Designing a minibinder for a Micromonospora I36 peptidase inhibitor

The target is a peptidase inhibitor of family I36 from Micromonospora, with the sequence: MSRRTIRRPVTVAAAAFTLVAAGGFVGPSPASAHWACGRKPPPDRDSTGGHYTRGVTEVMRSGSSTDCGGTGWTDADSPLDYHCYALNIHGYETWTYVVNTAGVGGWIRDDRLNDGGSRVWCPNQTV

The starting minibinder: MTKEELKKRFMEHVEELAEELPGKVSPEAFEAHFDGLENRGASPEEIVRKMLFNARAMNNKAIKEKLVDFLEEVLEELQ

The predicted pose of the binder on its target:
């Protein structure tokens, strides 16, 4: 009999690991906070400006993962409004929700943004 | 026109654009958006209309003009 229900909203050191009795122990996988594909966009929590992609056209996605389908694209000459950032579902990279001046919005991986993405954590992320 | 034929024409145009504007165009970005629309069940006309909206939102004039001209032509063929 095993009890494994401790979940954390972040990937930092506080992740709890539980023992799986009998048949072998499978180490717990900390849930990562992410934005599910197709989920309603997060609120605009980042009021900073001067945001662009890194010089090529980029796809915007329906969630904080390359597994999420594209919702649009933008170019390097389009200023972006950041809302906030989330992790991917695996917890190893950050994504920012952006909106261009025409109201096209979606998630872009932070390494594709000129300043590495938003510094503001999105509320109510899925775990 | 089938979605497969549309995608082929679209990606050929995007690849030409990437060659004309080195370092400015990522064909991967356009393919990912096309695939996202296709996976949601969009018709060829719906795909072109959504792409046209995105193309008109671009600020790079060379990218915008070439995409808009192409997508308007394709839309006309679909109607």
């Amino acid at each position: 009999m095993s009890r494994r229900t401790i979940r954390r909203p972040v990937t930092v050191a506080a992740a709890a690991f539980t023992l799986v009795a009998a048949g072998g122990f499978v180490g717990p996988s900390p849930a990562s906070a992410h934005w599910a594909c197709g989920r309603k966009p997060p609120p605009d929590r980042d009021s900073t400006g001067g945001h662009y992609t890194r010089g090529v056209t980029e796809v915007m996605r329906s969630g904080s993962s390359t597994d999420c389908g594209g919702t649009g694209w933008t170019d390097a000459d389009s200023p972006l409004d950041y809302h906030c950032y989330a992790l991917n579902i695996h917890g190893y990279e950050t994504w920012t929700y952006v909106v261009n001046t025409a109201g096209v919005g979606g998630w872009i991986r932070d390494d594709r943004l000129n300043d590495g993405g938003s510094r503001v954590w999105c509320p109510n992320q899925t775990v | 026109m089938t979605k497969e034929e549309l995608k082929k024409r679209f990606m050929e145009h995007v690849e030409e654009l990437a060659e004309e504007l080195p370092g400015k165009v990522s064909p991967e970005a356009f393919e990912a958006h096309f695939d996202g629309l296709e996976n949601r069940g969009a018709s060829p006309e719906e795909i072109v209309r959504k792409m046209l909206f995105n193309a008109r939102a671009m600020n790079n004039k060379a990218i915008k003009e070439k995409l808009v001209d192409f997508l308007e032509e394709v839309l006309e063929e679909l109607q």

All structures and effects described here come from computational prediction of the binding interface, not from measurement.

Problem: The first parent sequence is the starting binder. Its S26 makes a backbone hydrogen bond to target T57, while its H33 lies against target T71, G72 and W73 and hydrogen-bonds to the T71 backbone. What does S26T+H33Y do?

Solution: A large loss is predicted, and the variant cannot be placed reliably on the target. Tyrosine may be too long for the histidine's site, though either change could be responsible.

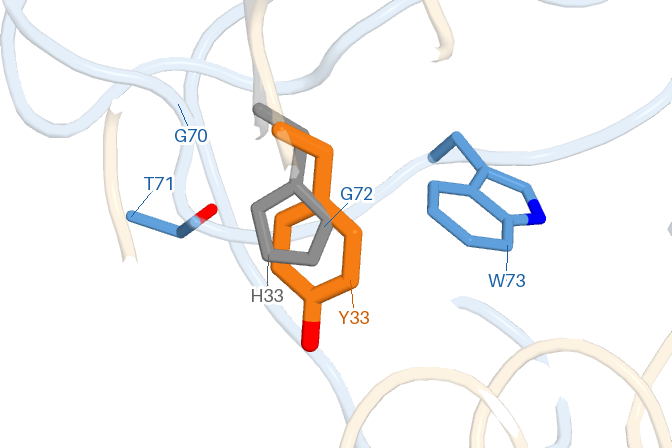
H33Y beside target G70 to W73, with the old side chain gray, the new one orange and target residues blue. Throughout, dashed lines are the polar contacts of just the one model drawn; the text goes by what most predictions agree on, which may be fewer bonds.

Problem: F30, in the binder's second helix, rests against target T57 and W73. How does F30M fare?

Solution: This variant is expected to be a much stronger binder and becomes the parent sequence. M30 keeps both contacts, the backbones of binder residues 29 and 30 now hydrogen-bond to W73, and binder F10 reaches the same tryptophan. Flexible methionine probably lets the helix settle around W73 better than a rigid ring does.

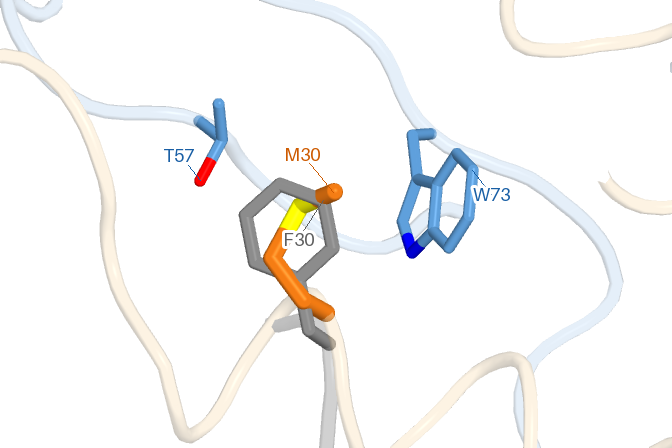
F30M with target T57 and W73.

Problem: N54, in the binder's third helix, touches target G72, W73 and V104 and hydrogen-bonds to N100 and the W73 backbone. What follows from N54H?

Solution: The change is predicted to be very damaging, leaving no dependable binding arrangement. Histidine is polar too, but its ring probably cannot reproduce the hydrogen-bond geometry of the small amide.

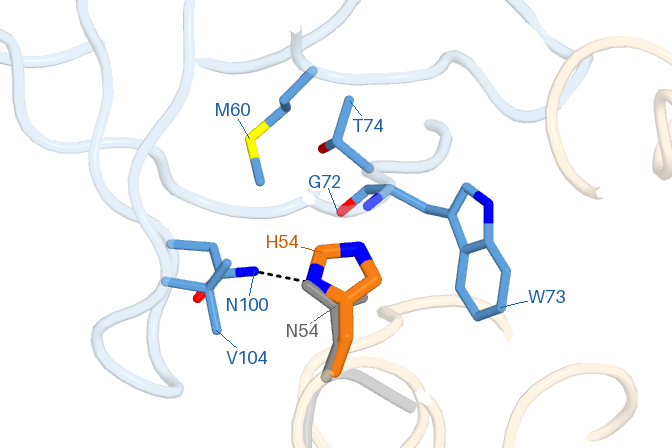
N54H among target G72, W73, N100 and V104.

Problem: Binder F10, in the first helix, touches target W73, and binder H33 lines target T71 to W73. What is the effect of F10M+H33R?

Solution: Predicted binding falls sharply, and the modelled complex is uncertain. Two rings next to W73 give way to flexible chains, which may leave it poorly enclosed.

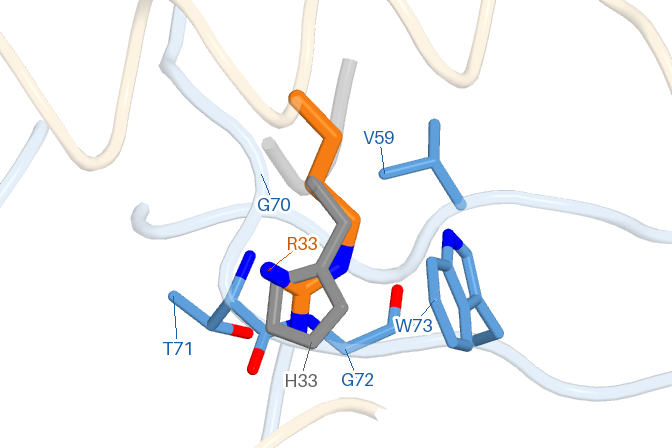
H33R near target T71, G72 and W73.

Problem: Binder A29 sits against target E58 and V59, with a backbone hydrogen bond to W73, and binder M51 touches W73. What happens with A29Y+M51L?

Solution: A much weaker binder is expected, with no clear position on the target. Tyrosine may crowd the target strand, or branched leucine may fit W73 less well than methionine.

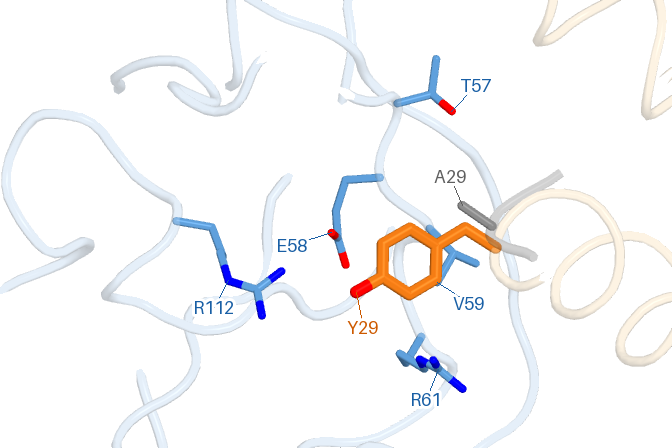
A29Y beside target T57, E58 and V59.

Problem: Binder M30 contacts target T57 and W73. Binder A32 touches target V59 and shares a backbone hydrogen bond with G70. How does M30H+A32Y compare with the parent sequence?

Solution: The pair is predicted to be highly damaging, and no trustworthy complex emerges. Both changes put rings where the second helix approaches the target closely, so crowding is plausible.

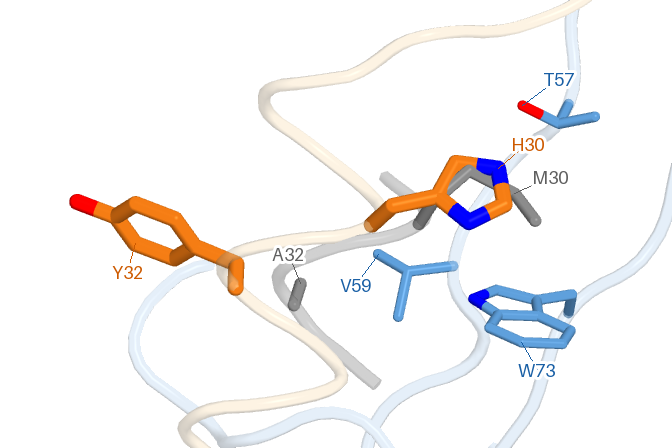
A32Y and M30H with target T57, V59 and W73.

Problem: Binder H33 and R40 hydrogen-bond to the target backbone at T71 and G70, respectively. What comes of H33Q+R40S?

Solution: The result is a large predicted loss. Q33 keeps the histidine's contacts and adds a hydrogen bond to W73, but S40 has no lasting contact, and binder M30 loses its T57 contact and its hydrogen bond to W73. Serine is probably too short to replace arginine, although the two changes cannot be judged separately.

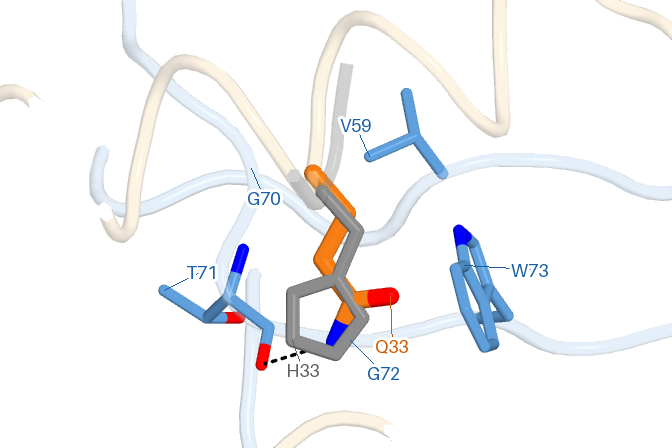
H33Q alongside target T71, G72 and W73.

Problem: Binder K24, in a loop, bonds backbone to backbone with target T57, while binder N54 bridges target W73 and N100. What does K24E+N54S do?

Solution: This variant is expected to be a far weaker binder. E24 keeps the backbone bond, but S54 retains only a contact with W73. Binder N59 gains contacts with target D77, while binder M30 and H33 lose hydrogen bonds and F53 leaves target A102. Losing the amide at 54 probably loosens the surrounding interface.

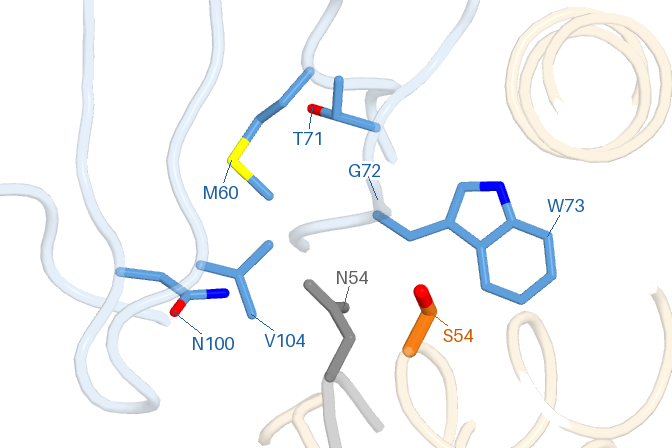
N54S with target G72, W73, N100 and V104.

Problem: L37, in the binder's second helix, only grazes target G70. What is the effect of L37M?

Solution: A loss is predicted, milder than the earlier ones. M37 makes no consistent target contact, and binder N54 loses its hydrogen bond to the W73 backbone. Leucine may help hold the binder's helices in position, an indirect role.

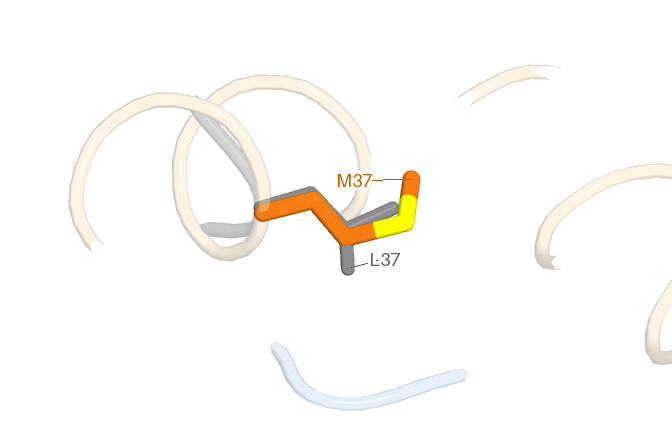
L37M, with no target residue near enough to be drawn.

Problem: Binder A29 adjoins target E58 and V59, and binder A57, in the third helix, adjoins target N100 and A102. How does A29R+A57M fare?

Solution: It is predicted to be severely damaging, with the binder's placement left unresolved. Arginine might seem a natural partner for E58, but one or both long side chains may not fit where an alanine did.

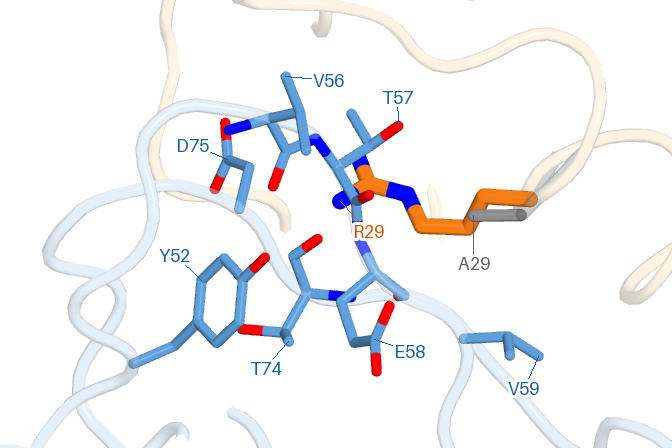
A29R near target T57, E58 and V59.

Problem: Binder M51 touches target W73, and binder A57 faces target N100 and A102. What follows from M51A+A57E?

Solution: The variant is expected to be a much weaker binder and finds no convincing orientation. Alanine removes nonpolar surface beside W73, and glutamate brings bulk and charge to a close contact; either could be costly.

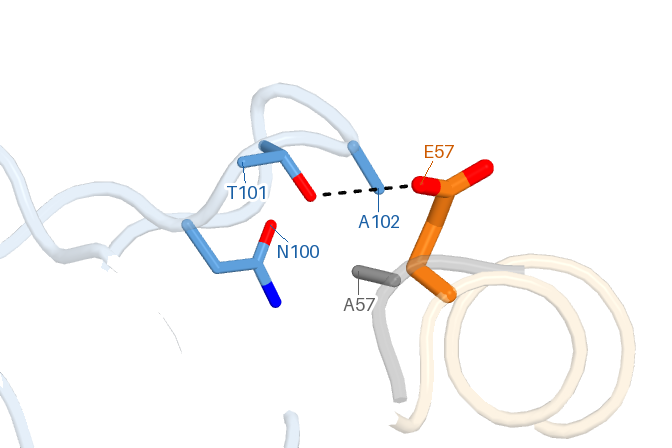
A57E facing target N100, T101 and A102.

Problem: Binder H33 lies along target T71 to W73, and M58, in a binder loop, touches target T57, W73, T74 and D75. What happens with H33W+M58F?

Solution: Another large loss is predicted, without a reliable model of the complex. The two bulky aromatic groups may leave too little room for W73.

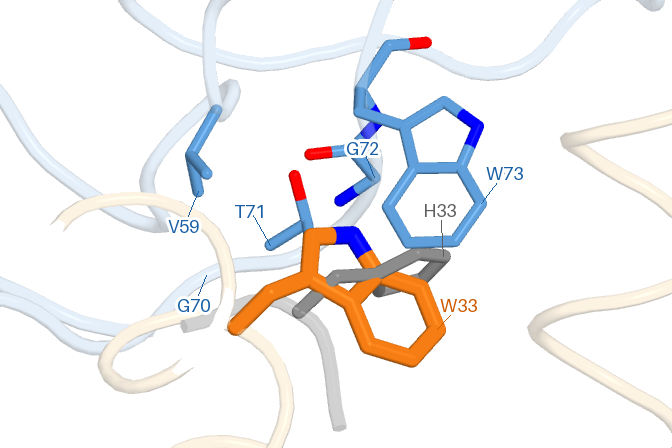
H33W next to target T71, G72 and W73.

Problem: Binder G36 brushes target G70, and binder N54 hydrogen-bonds to target W73 and N100. What does G36Q+N54M do?

Solution: Predicted binding drops steeply, and where the binder would sit is unclear. Methionine cannot replace the amide's hydrogen bonds, and glutamine adds bulk where there was no side chain.

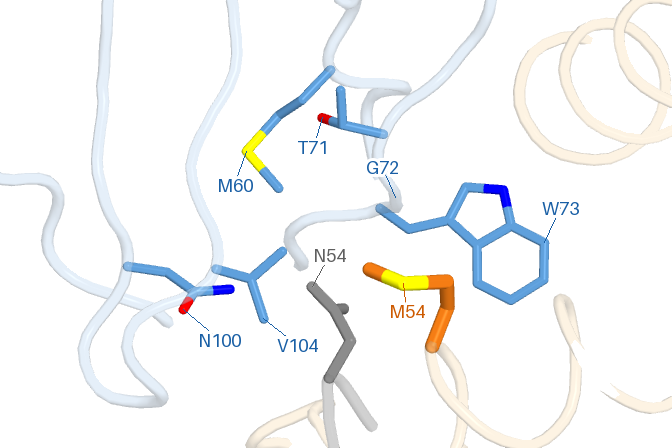
N54M among target G72, W73, N100 and V104.

Problem: Binder A32 touches target V59 and bonds through its backbone to G70. What is the effect of A32H alone?

Solution: It is predicted to be very damaging. H32 still touches V59, but the G70 bond disappears, as does the hydrogen bond from binder A29 to W73. The ring probably holds the helix away from the target.

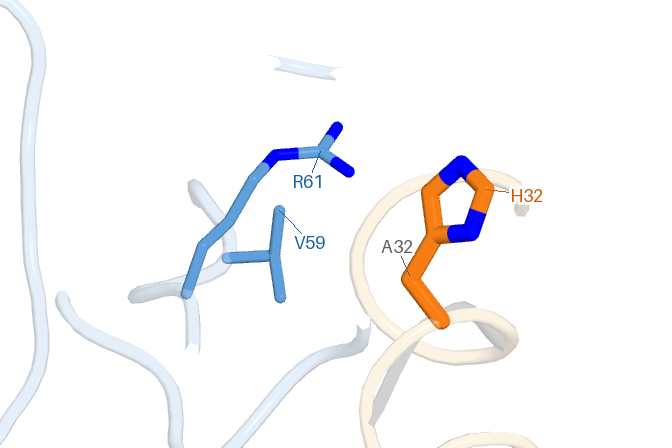
A32H with target V59 and R61.

Problem: Binder P22, in a loop, has no regular target contact, while binder M58 touches target T57 and W73 to D75. How does P22K+M58S compare?

Solution: The pair gives a predicted gain and is carried into the parent sequence. K22 also stays clear of the target, while S58 touches W73 and hydrogen-bonds to D75. Binder I63 now meets W73, although binder F10, A29 and M30 each lose an interaction with it. A small hydroxyl suits the aspartate and may explain the gain, but a contribution from K22 cannot be excluded.

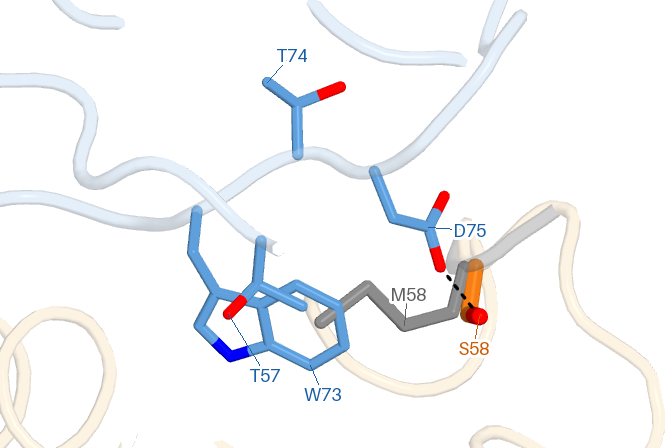
M58S near target T57, W73, T74 and D75.

Problem: Binder A29 rests against target E58 and V59, and binder F53 lightly touches target A102 and V104. What comes of A29D+F53I?

Solution: This is predicted to be advantageous, and both changes join the parent sequence. D29 keeps the alanine's contacts and adds a hydrogen bond to the V59 backbone. I53 remains marginal, and binder N54 loses its V104 contact. The new bond may outweigh the like charges of D29 and E58, though neither change is tested alone.

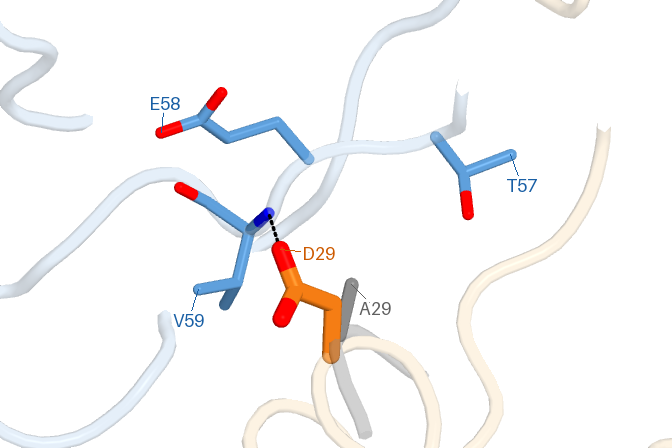
A29D beside target T57, E58 and V59.

Problem: Binder G23 skims target G55 and V56, and binder A32 still meets target V59 and G70. How does G23M+A32H fare?

Solution: A far weaker binder is expected, with no well-defined place on the target. A32H was already costly by itself, so this says little about G23M.

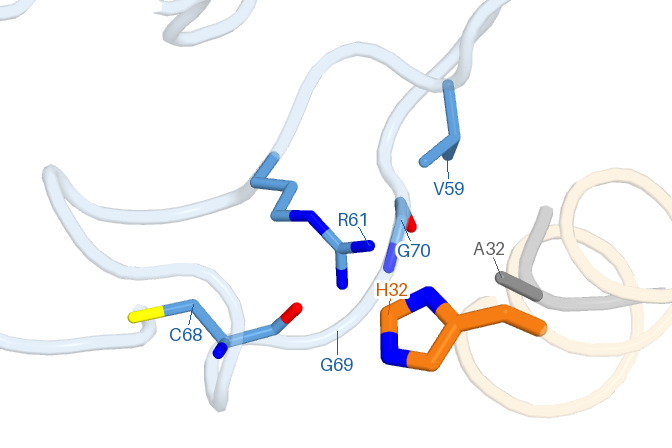
A32H near target V59, R61 and G70.

Problem: Binder A32 has its methyl group against the nonpolar target V59 and its backbone bonded to G70. What does A32F do?

Solution: The predicted loss is large. F32 touches V59 but lacks the G70 bond. Since polar and nonpolar rings both fare badly here, size is the likely obstacle.

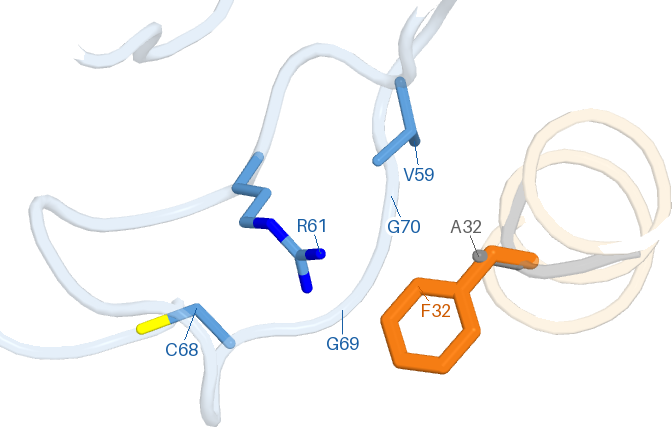
A32F near target V59, R61 and G70.

Problem: Binder N54 touches target G72 and W73 and hydrogen-bonds to N100 and the W73 backbone. What is the effect of N54S alone?

Solution: It is predicted to be highly damaging. S54 touches only W73 and makes neither hydrogen bond. Binder A57 loses target N100 and A102, and a new bond from binder H33 to the G72 backbone does not compensate. Serine is probably too short to bridge this site.

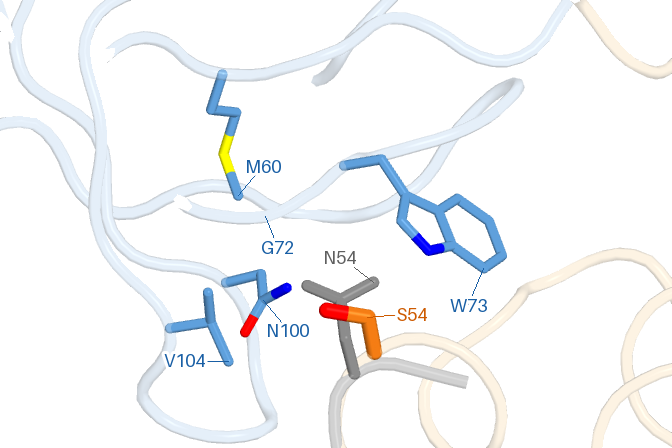
N54S with target G72, W73, N100 and V104.

The best design carries P22K+A29D+F30M+F53I+M58S and is expected to be a much stronger binder than the start, with a confidently modelled interface. Its sequence is: MTKEELKKRFMEHVEELAEELKGKVSPEDMEAHFDGLENRGASPEEIVRKMLINARASNNKAIKEKLVDFLEEVLEELQ

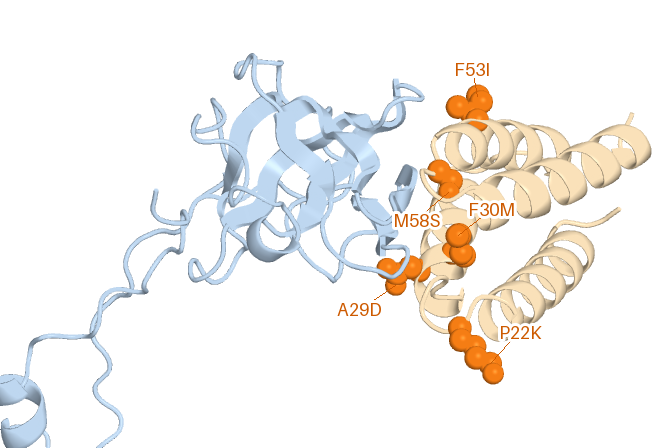
The final complex, with the target pale blue, the binder pale orange and side chains that differ from the start as orange spheres.

The predictions favor a binder that surrounds target W73 and hydrogen-bonds to the exposed backbone nearby. Binder M30, H33, N54, S58, I63 and L67 all touch this tryptophan. The best-supported preferences, from single changes, are flexible methionine at binder position 30, small alanine at 32 beside target V59 and G70, and asparagine at 54 to link target W73 and N100. Leucine is also preferred to methionine at 37.

Paired changes suggest, less firmly, keeping binder H33, R40, M51 and A57, and using short polar side chains at 29 and 58 to bond with the target's V59 backbone and D75. Backbone hydrogen bonds from binder K24 and S26 to target T57, and from binder N59 to target D75, complete the interface. The predictions disfavor rings at 32, replacing the amide at 54 and, more tentatively, bulky side chains at 29, 33, 57 and 58.